Designing a minibinder against nucleoside 2-deoxyribosyltransferase

How can a small helical protein grip a surface where greasy side chains lie among polar ones and exposed backbone groups? That is the problem posed by this mostly helical site on a bacterial nucleoside 2-deoxyribosyltransferase.

Target sequence: MKIYLAGPLFSDSERAWLAGMKRQMEYISPDITVIWPYDLIPRDHPEAHDRRKIFELCRSHLDEVDVLVCVLDGPQVDDGTAWEIGYFYSKYANRLPVIGIRTDFRSAGETEHSVVNAMIECSCSKIVHSSNELLTALAHLSLA

Starting binder, 75 residues: QSLDELMRELQEAKHEAMRRVKQNGDEEDLDEFMELMERYFEVAEAYEDGADPDFVRAEFNEFYARMKEIIERLQ

This is the structural model for those sequences.
């Protein structure tokens, strides 16, 4: 089962948390592979600063994965993550799962009844609120 | 045995039990395994958060015993 892990990569804490999450997801089963954009190009490679190359790599991997896992934390969802959700949803329209994870207790939706923006929230097959809920959901999917 | 060694043995047992449930388990076996996995993730998080090593060891030993029972029962 190939998983694309989308989320903000701008701070040391964001990168550290996603690296830990990738490790935890791969620990569920030997049949799980996590595609994490930060790992796609080594940081010292000339292509690490090629925005077009990074875009094409991310987009092409979104065509090959079985599951999109997306981090929804922050005062608003990261625009790169939101684009990846929209791209994946447009191709698969819920035939493949989009699992959002939001551990941020602040609301980022337009109304008192929303967690995040409606375009993002409605594109998710499921939104979980902890690493344990995410890992449990992925373990269940890998048994299907 | 260290906690790190126990966790490596747990990983092997967990993967084998998961494979047996997928191949030979019914709905009740799946539900049991998923409850155990949810508990395992809770204990693993507690361990990373600095929980009492004696508590973590007891929980992992129980989980290991349950995985071995599943492996034996689901041939």
């Amino acid at each position: 089962m190939k998983i694309y892990l989308a989320g903000p990569l701008f701070s040391d804490s964001e990168r550290a948390w996603l690296a830990g999450m990738k490790r935890q997801m791969e620990y569920i089963s030997p049949d799980i592979t996590v595609i994490w954009p930060y790992d796609l190009i080594p940081r010292d490679h000339p292509e690490a600063h090629d925005r077009r190359k990074i875009f094409e790599l991310c987009r092409s991997h979104l065509d090959e994965v079985d599951v999109l896992v997306c981090v929804l934390d922050g005062p608003q969802v990261d625009d790169g993550t939101a684009w990846e959700i929209g791209y994946f949803y447009s191709k698969y329209a819920n035939r493949l799962p989009v699992i959002g994870i939001r551990t941020d207790f602040r609301s980022a939706g337009e109304t008192e009844h929303s967690v995040v923006n409606a375009m993002i929230e409605c594109s998710c097959s499921k939104i979980v609120h902890s690493s344990n809920e995410l890992l449990t959901a992925l373990a269940h999917l890998s048994l299907a | 045995q260290s906690l790190d060694e126990l966790m490596r043995e747990l990983q092997e047992a967990k993967h084998e039990a998961m494979r047996r449930v997928k191949q030979n388990g019914d709905e009740e076996d799946l539900d049991e395994f998923m409850e155990l996995m949810e508990r395992y993730f809770e204990v693993a998080e507690a361990y990373e958060d600095g929980a009492d090593p004696d508590f973590v060891r007891a929980e992992f030993n129980e989980f290991y015993a349950r995985m071995k029972e599943i492996i034996e029962r689901l041939q």

Every structure and outcome here is computed, and none is measured. Each step makes substitutions in the template, the best design so far, which is replaced only when a variant ranks above it.

1. What is the binding outcome of E38N+F41N, given that binder Glu38 grazes target Thr136 and binder Phe41 rests on target Ile28, Leu135 and Thr136? A predicted reduction. No reliable bound arrangement emerges. A small amide probably covers this greasy patch poorly, though either substitution could be responsible.

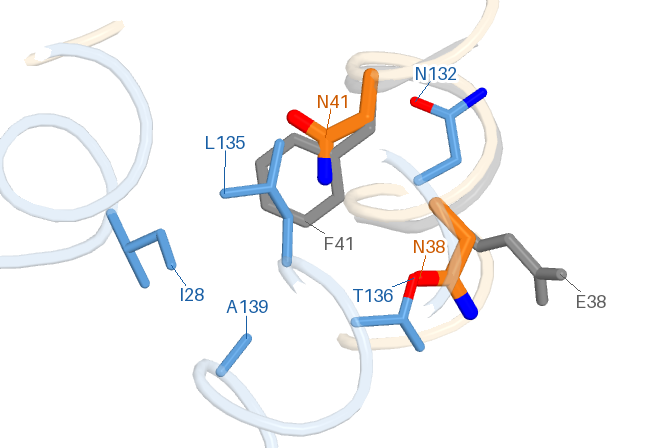
F41N+E38N overlaid on the template's pose by target Ile28, Leu135 and Thr136, with old side chains gray, new ones orange and target residues blue. Only one of the repeated predictions is pictured each time, with dashes for its possible hydrogen bonds; the description keeps to bonds found in a majority of the models.

2. Binder Lys22 hydrogen-bonds to the backbone of target Ser142, and binder Glu42 brushes target Asn132. If we make K22R+E42Q, do we lose affinity? Yes, predicted affinity falls. The binder's placement becomes uncertain. Arginine keeps the charge but may suit that backbone bond less well, although its effect is not isolated.

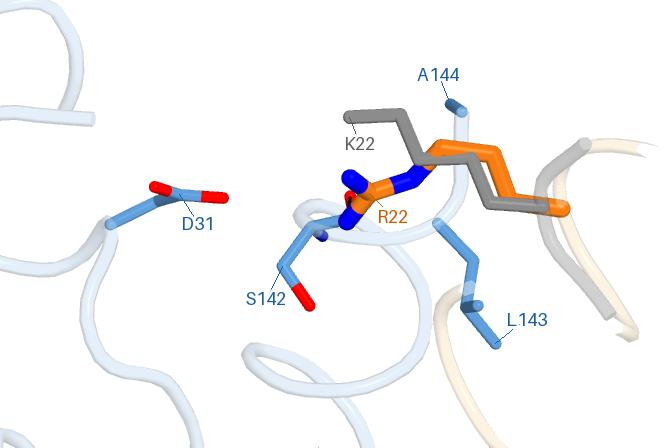
K22R beside target Asp31, Ser142, Leu143 and Ala144.

3. Binder Gln11 lies against target Tyr27. How should Q11M rank against the template? Below it in predicted binding. No convincing pose is found, suggesting that this position prefers a polar amide to a greasy chain of similar length.

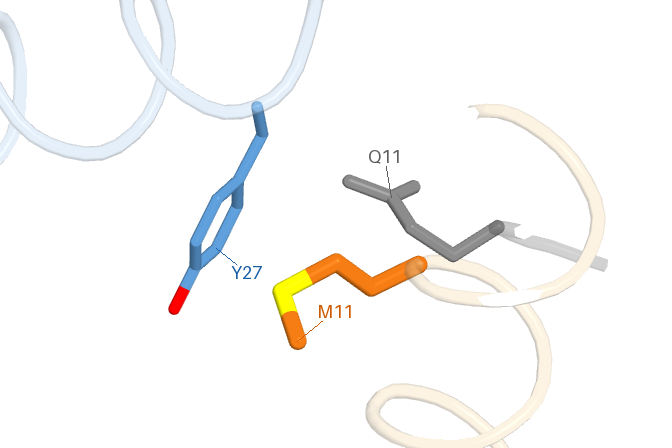
Q11M beside target Tyr27.

4. Binder His15 touches target Pro30, while binder Met34 spans target Thr136, Ala139, His140 and Leu143. Does H15Q+M34Q loosen the binder's hold? Yes, the modelled hold is reduced. The complex is poorly defined. Putting a polar group on the largely nonpolar patch under Met34 is a plausible cause, but H15Q may contribute.

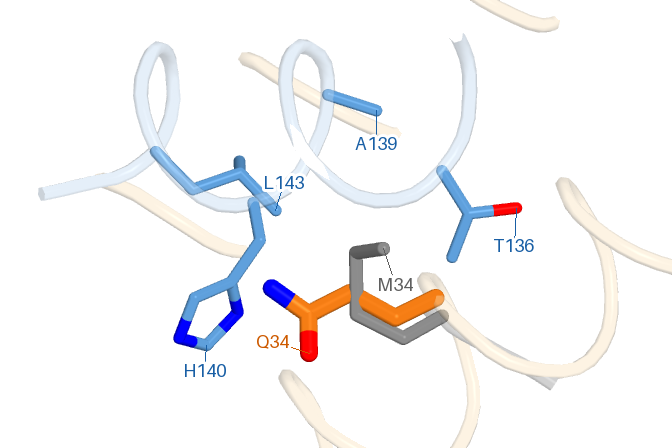
M34Q overlaid on the template's pose by target Thr136, Ala139, His140 and Leu143.

5. Binder Met18 leans on target Leu143. Suppose M18F were present: would this be a poorer binder? No, it is predicted to be a far better one, and it becomes the template. The pose shifts, with Phe18 meeting target Ile28 and Ser29. Binder Lys14 now packs against target Tyr27 and binder Leu30 against target Ala139 and His140, while binder Phe33 leaves target Leu143. The rigid ring probably seats the helices more snugly.

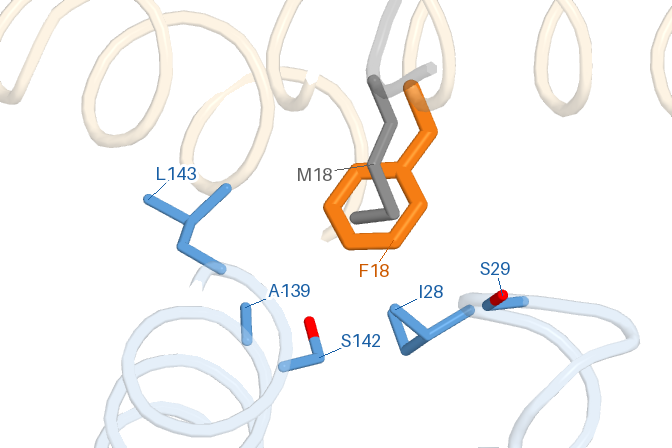
M18F among target Ile28, Ser29, Ala139, Ser142 and Leu143.

6. Binder Phe18 contacts target Ile28 and Ser29, and binder Leu30 covers target Ala139, His140 and Leu143. What does F18L+L30E do to binding? It brings a large predicted reduction. No dependable pose remains. Losing the ring and placing a carboxylate by nonpolar surface could both be costly.

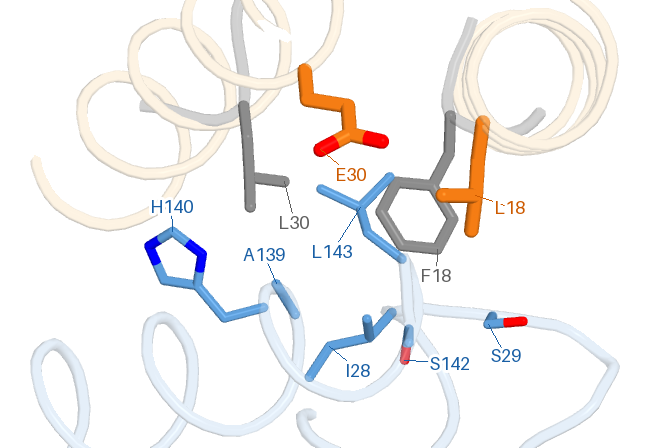
F18L+L30E near target Ile28, Ser29, Ala139, His140 and Leu143.

7. Binder Gln11 and Lys14 touch target Tyr27, the lysine also bonding to its backbone. Binder Val21 skims target Leu143, and binder Phe41 covers target Gln24, Tyr27, Ile28 and Leu135. Does Q11Y+K14I+V21F+F41L cost affinity? Yes, computed affinity drops. Tyr11 and Ile14 still touch target Tyr27 and Phe21 reaches target Leu143, but the lysine's bond is gone and Leu41 misses target Ile28 and Leu135. These losses may outweigh the gains.

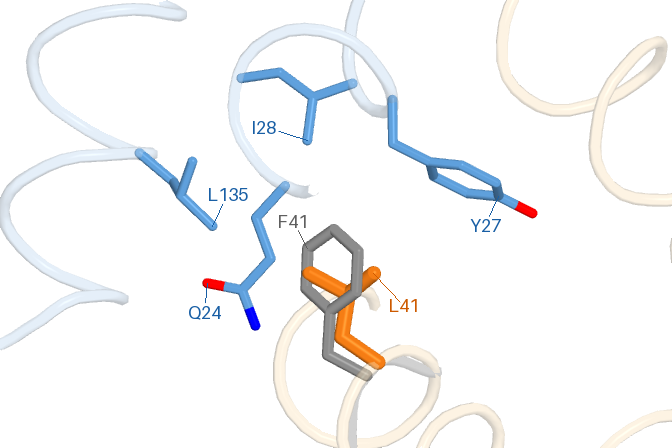
F41L beside target Gln24, Tyr27, Ile28 and Leu135.

8. Binder Leu30, Met34 and Phe41 together cover a stretch including target Ile28, Leu135, Ala139 and Leu143, while binder Tyr40 hydrogen-bonds to target Tyr27. Where does L30A+M34G+Y40W+F41H rank? Far below the template in predicted binding. The binder finds no clear placement. Much of its second helix's greasy face is removed, and glycine may also destabilize that helix.

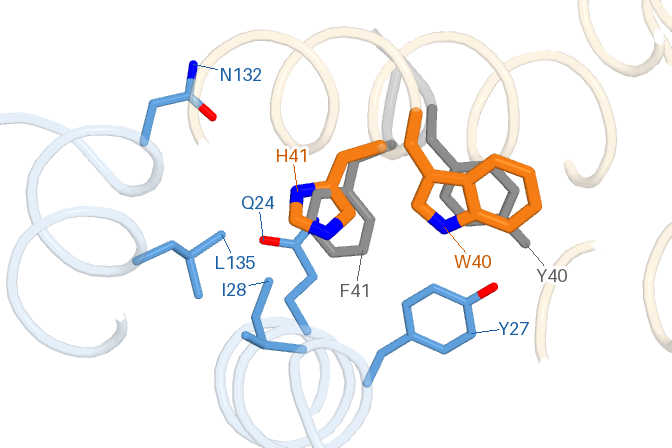
F41H+Y40W overlaid on the template's pose by target Gln24, Tyr27, Ile28 and Leu135.

9. Binder Gln11 and Tyr40 both sit against target Tyr27, Tyr40 with a hydrogen bond. Does Q11E+Y40W weaken the hold? Yes, the predicted hold is weaker. Glu11 and Trp40 keep the same interactions, so the contacts do not explain the result.

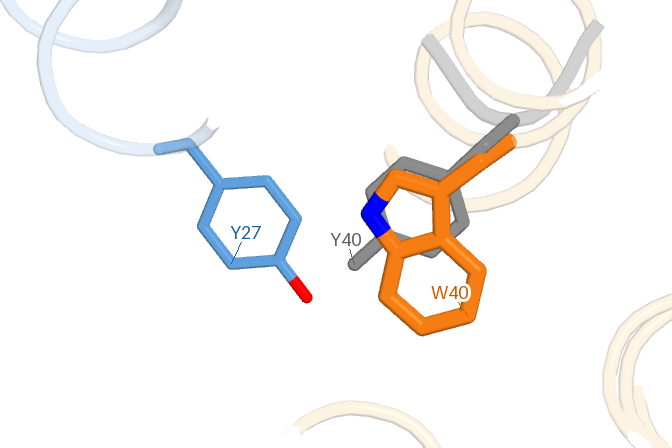
Y40W beside target Tyr27.

10. Binder Leu30 rests on target Ala139, His140 and Leu143, and binder Met37 on target Tyr27 and Ile28. Would L30K+M37L make a poorer binder? No, a better one by prediction, and both substitutions enter the template. Lys30 lies along target Leu143, while Leu37 only grazes target Ala139. The pose shifts, and binder Gln11 and His15 gain hydrogen bonds to the backbone of target Tyr27, so the benefit may come from repositioning.

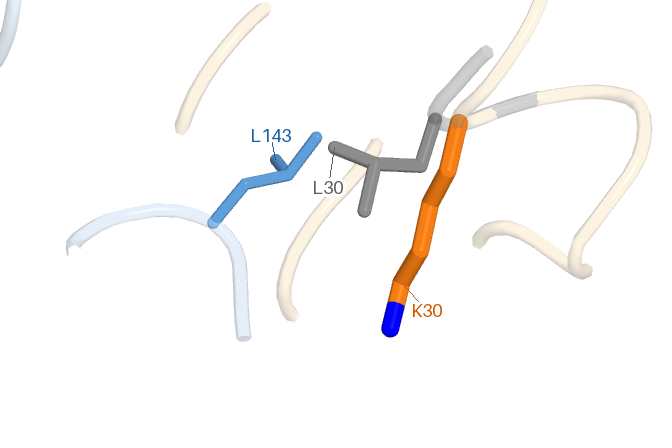
L30K beside target Leu143, with the old binder overlaid on the new pose.

11. Binder Phe18 now bridges target Ile28, Ser29, Ser142 and Leu143, and binder Lys22 bonds to the backbone of target Ser142. What is the outcome of F18W+K22Q? A large reduction in predicted binding. Trp18 keeps those neighbors and adds target Ala139, but Gln22 loses the bond. That loss, crowding by the larger ring, or both may be to blame.

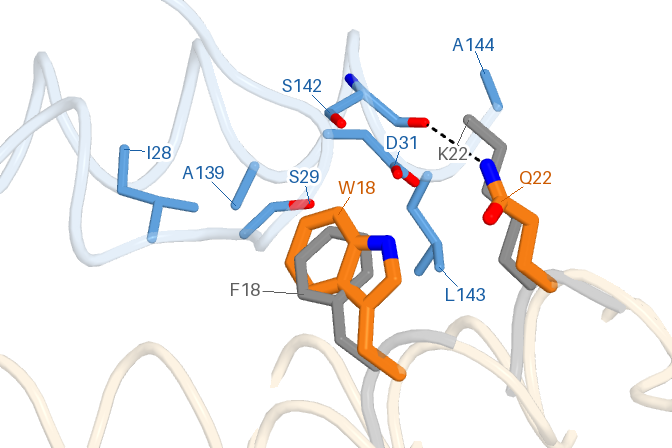
F18W+K22Q among target Ile28, Ser29, Ala139, Ser142 and Leu143.

12. Binder Glu38 contacts target Thr136, and binder Glu42 just reaches target Asn132. If we make E38R+E42K, do we lose affinity? No, predicted affinity is about the same, so the template stays. Arg38 and Lys42 only brush those same residues, suggesting that charge matters little along this edge.

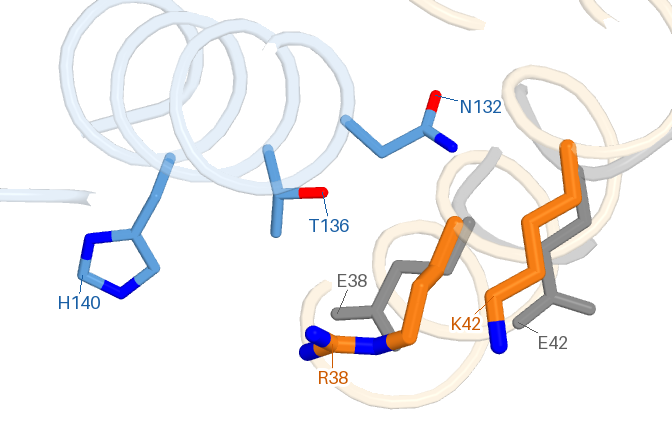
E38R+E42K near target Asn132, Thr136 and His140.

13. Binder Gln11 and His15 bond to the backbone of target Tyr27, binder Glu45 bonds to target Asn132, and binder Arg39 has no lasting contact. How does Q11N+H15N+R39Q+E45S rank? Roughly level in computed binding, and it is not carried forward. Asn11 touches target Tyr27 and Asn15 target Pro30, but those hydrogen bonds disappear. Perhaps they add little because water competes for them.

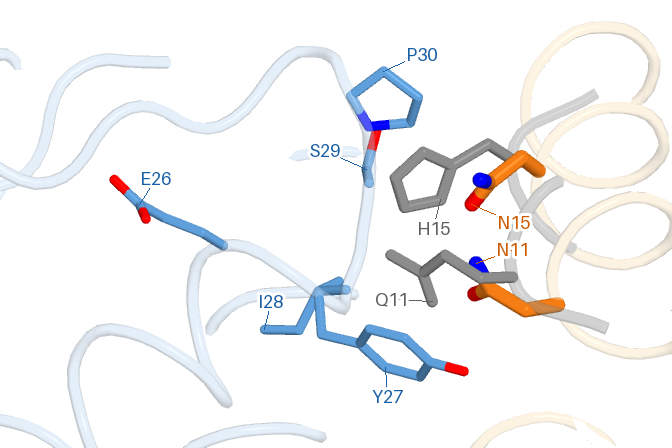
Q11N+H15N near target Tyr27, Ser29 and Pro30.

14. Binder Gln11 and His15 still make those backbone bonds, binder Phe33 touches target Leu143, and binder Met34 meets target Ala139, His140 and Leu143. Does Q11N+H15N+F33M+M34V reduce the hold? No, the modelled hold becomes firmer, and this variant is the new template. Met33 keeps target Leu143, and Val34 fits against target Thr136, Ala139 and His140. Binder Lys30 gains a bond to the backbone of target Leu143, and binder Lys14 and Tyr40 settle against target Tyr27. The asparagines also appear in the neutral step 13, which hints that repacking at 33 and 34 helps, without isolating either.

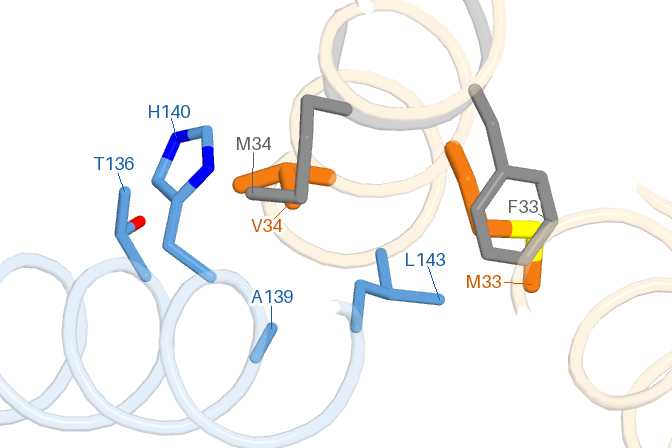
F33M+M34V beside target Thr136, Ala139, His140 and Leu143.

15. Binder Arg19 makes no consistent contact with the target. Would R19A give a poorer binder? No, it is expected to be about as good, and the template is unchanged. Ala19 also stays clear of the target, which probably explains the tolerance.

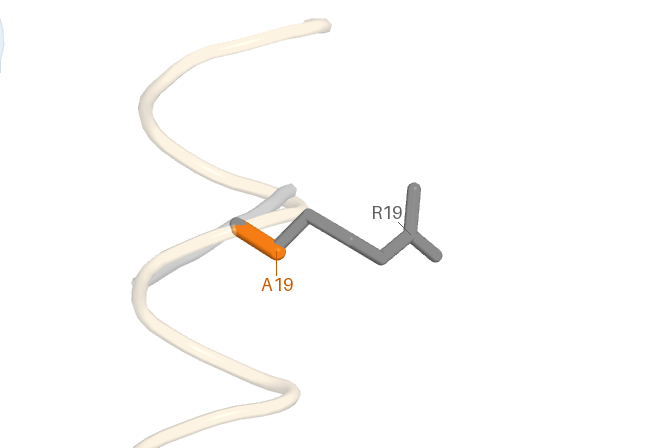
R19A, with no target residue close enough to draw.

16. Binder Lys14 and Tyr40 touch target Tyr27, the lysine bonding to its backbone. Binder Val34 meets target Thr136, Ala139 and His140, and binder Leu37 skims target Tyr27, Ile28 and Ala139. What follows from K14R+V34A+L37I+Y40F? A large predicted loss of binding. Arg14 preserves the lysine's interactions and Ile37 remains peripheral, but Ala34 retains only target His140 and Phe40 leaves target Tyr27. Thinner packing at 34 and 40 is a likely cause.

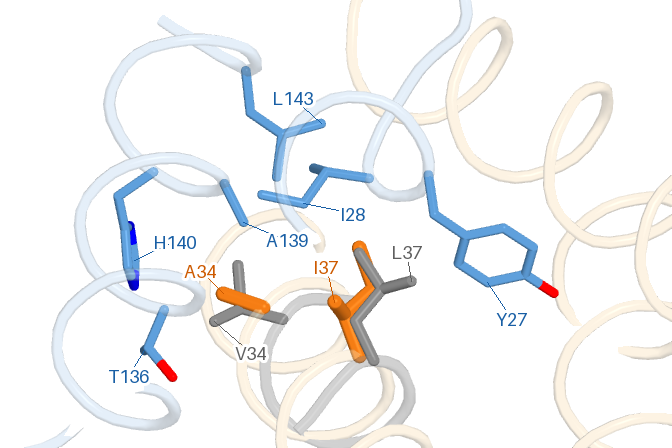
V34A+L37I near target Tyr27, Ile28, Thr136, Ala139 and His140.

The best design comes from step 14. It carries Q11N+H15N+M18F+L30K+F33M+M34V+M37L, has a confidently modelled interface, and is predicted to bind far better than the start.

Final sequence: QSLDELMRELNEAKNEAFRRVKQNGDEEDKDEMVELLERYFEVAEAYEDGADPDFVRAEFNEFYARMKEIIERLQ

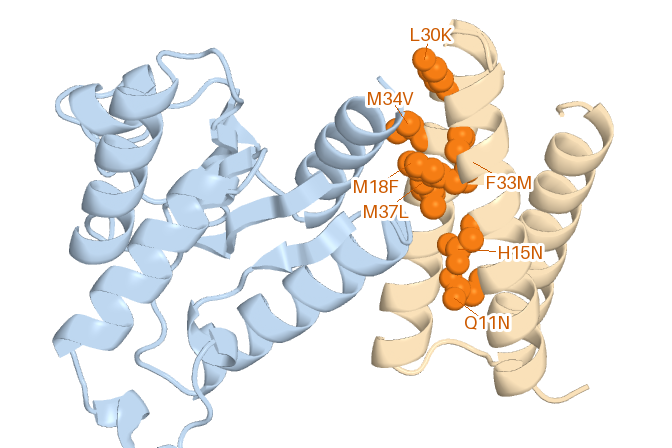
The final complex, with the target pale blue, the binder pale orange and side chains that differ from the start as orange spheres.

So what does this target want from a binder? The predictions most clearly favor phenylalanine at binder position 18, bridging target Ile28, Ser29, Ser142 and Leu143. Mostly from combined substitutions, they also favor binder Phe41 over target Ile28 and Leu135, a nonpolar side chain such as valine at binder position 34 by target Ala139, and binder Val21 and Met33 against target Leu143. Around this core, they favor binder Tyr40 and a neutral amide at binder position 11 beside target Tyr27, with binder Lys14, Lys22 and Lys30 bonding to the target backbone.

Binder positions 19, 38 and 42 appear tolerant of changes in charge. The predictions disfavor methionine at 11, along with variants that replace Phe18, Lys22, Tyr40 or Phe41, put an acid at 30, or make 34 tiny or polar.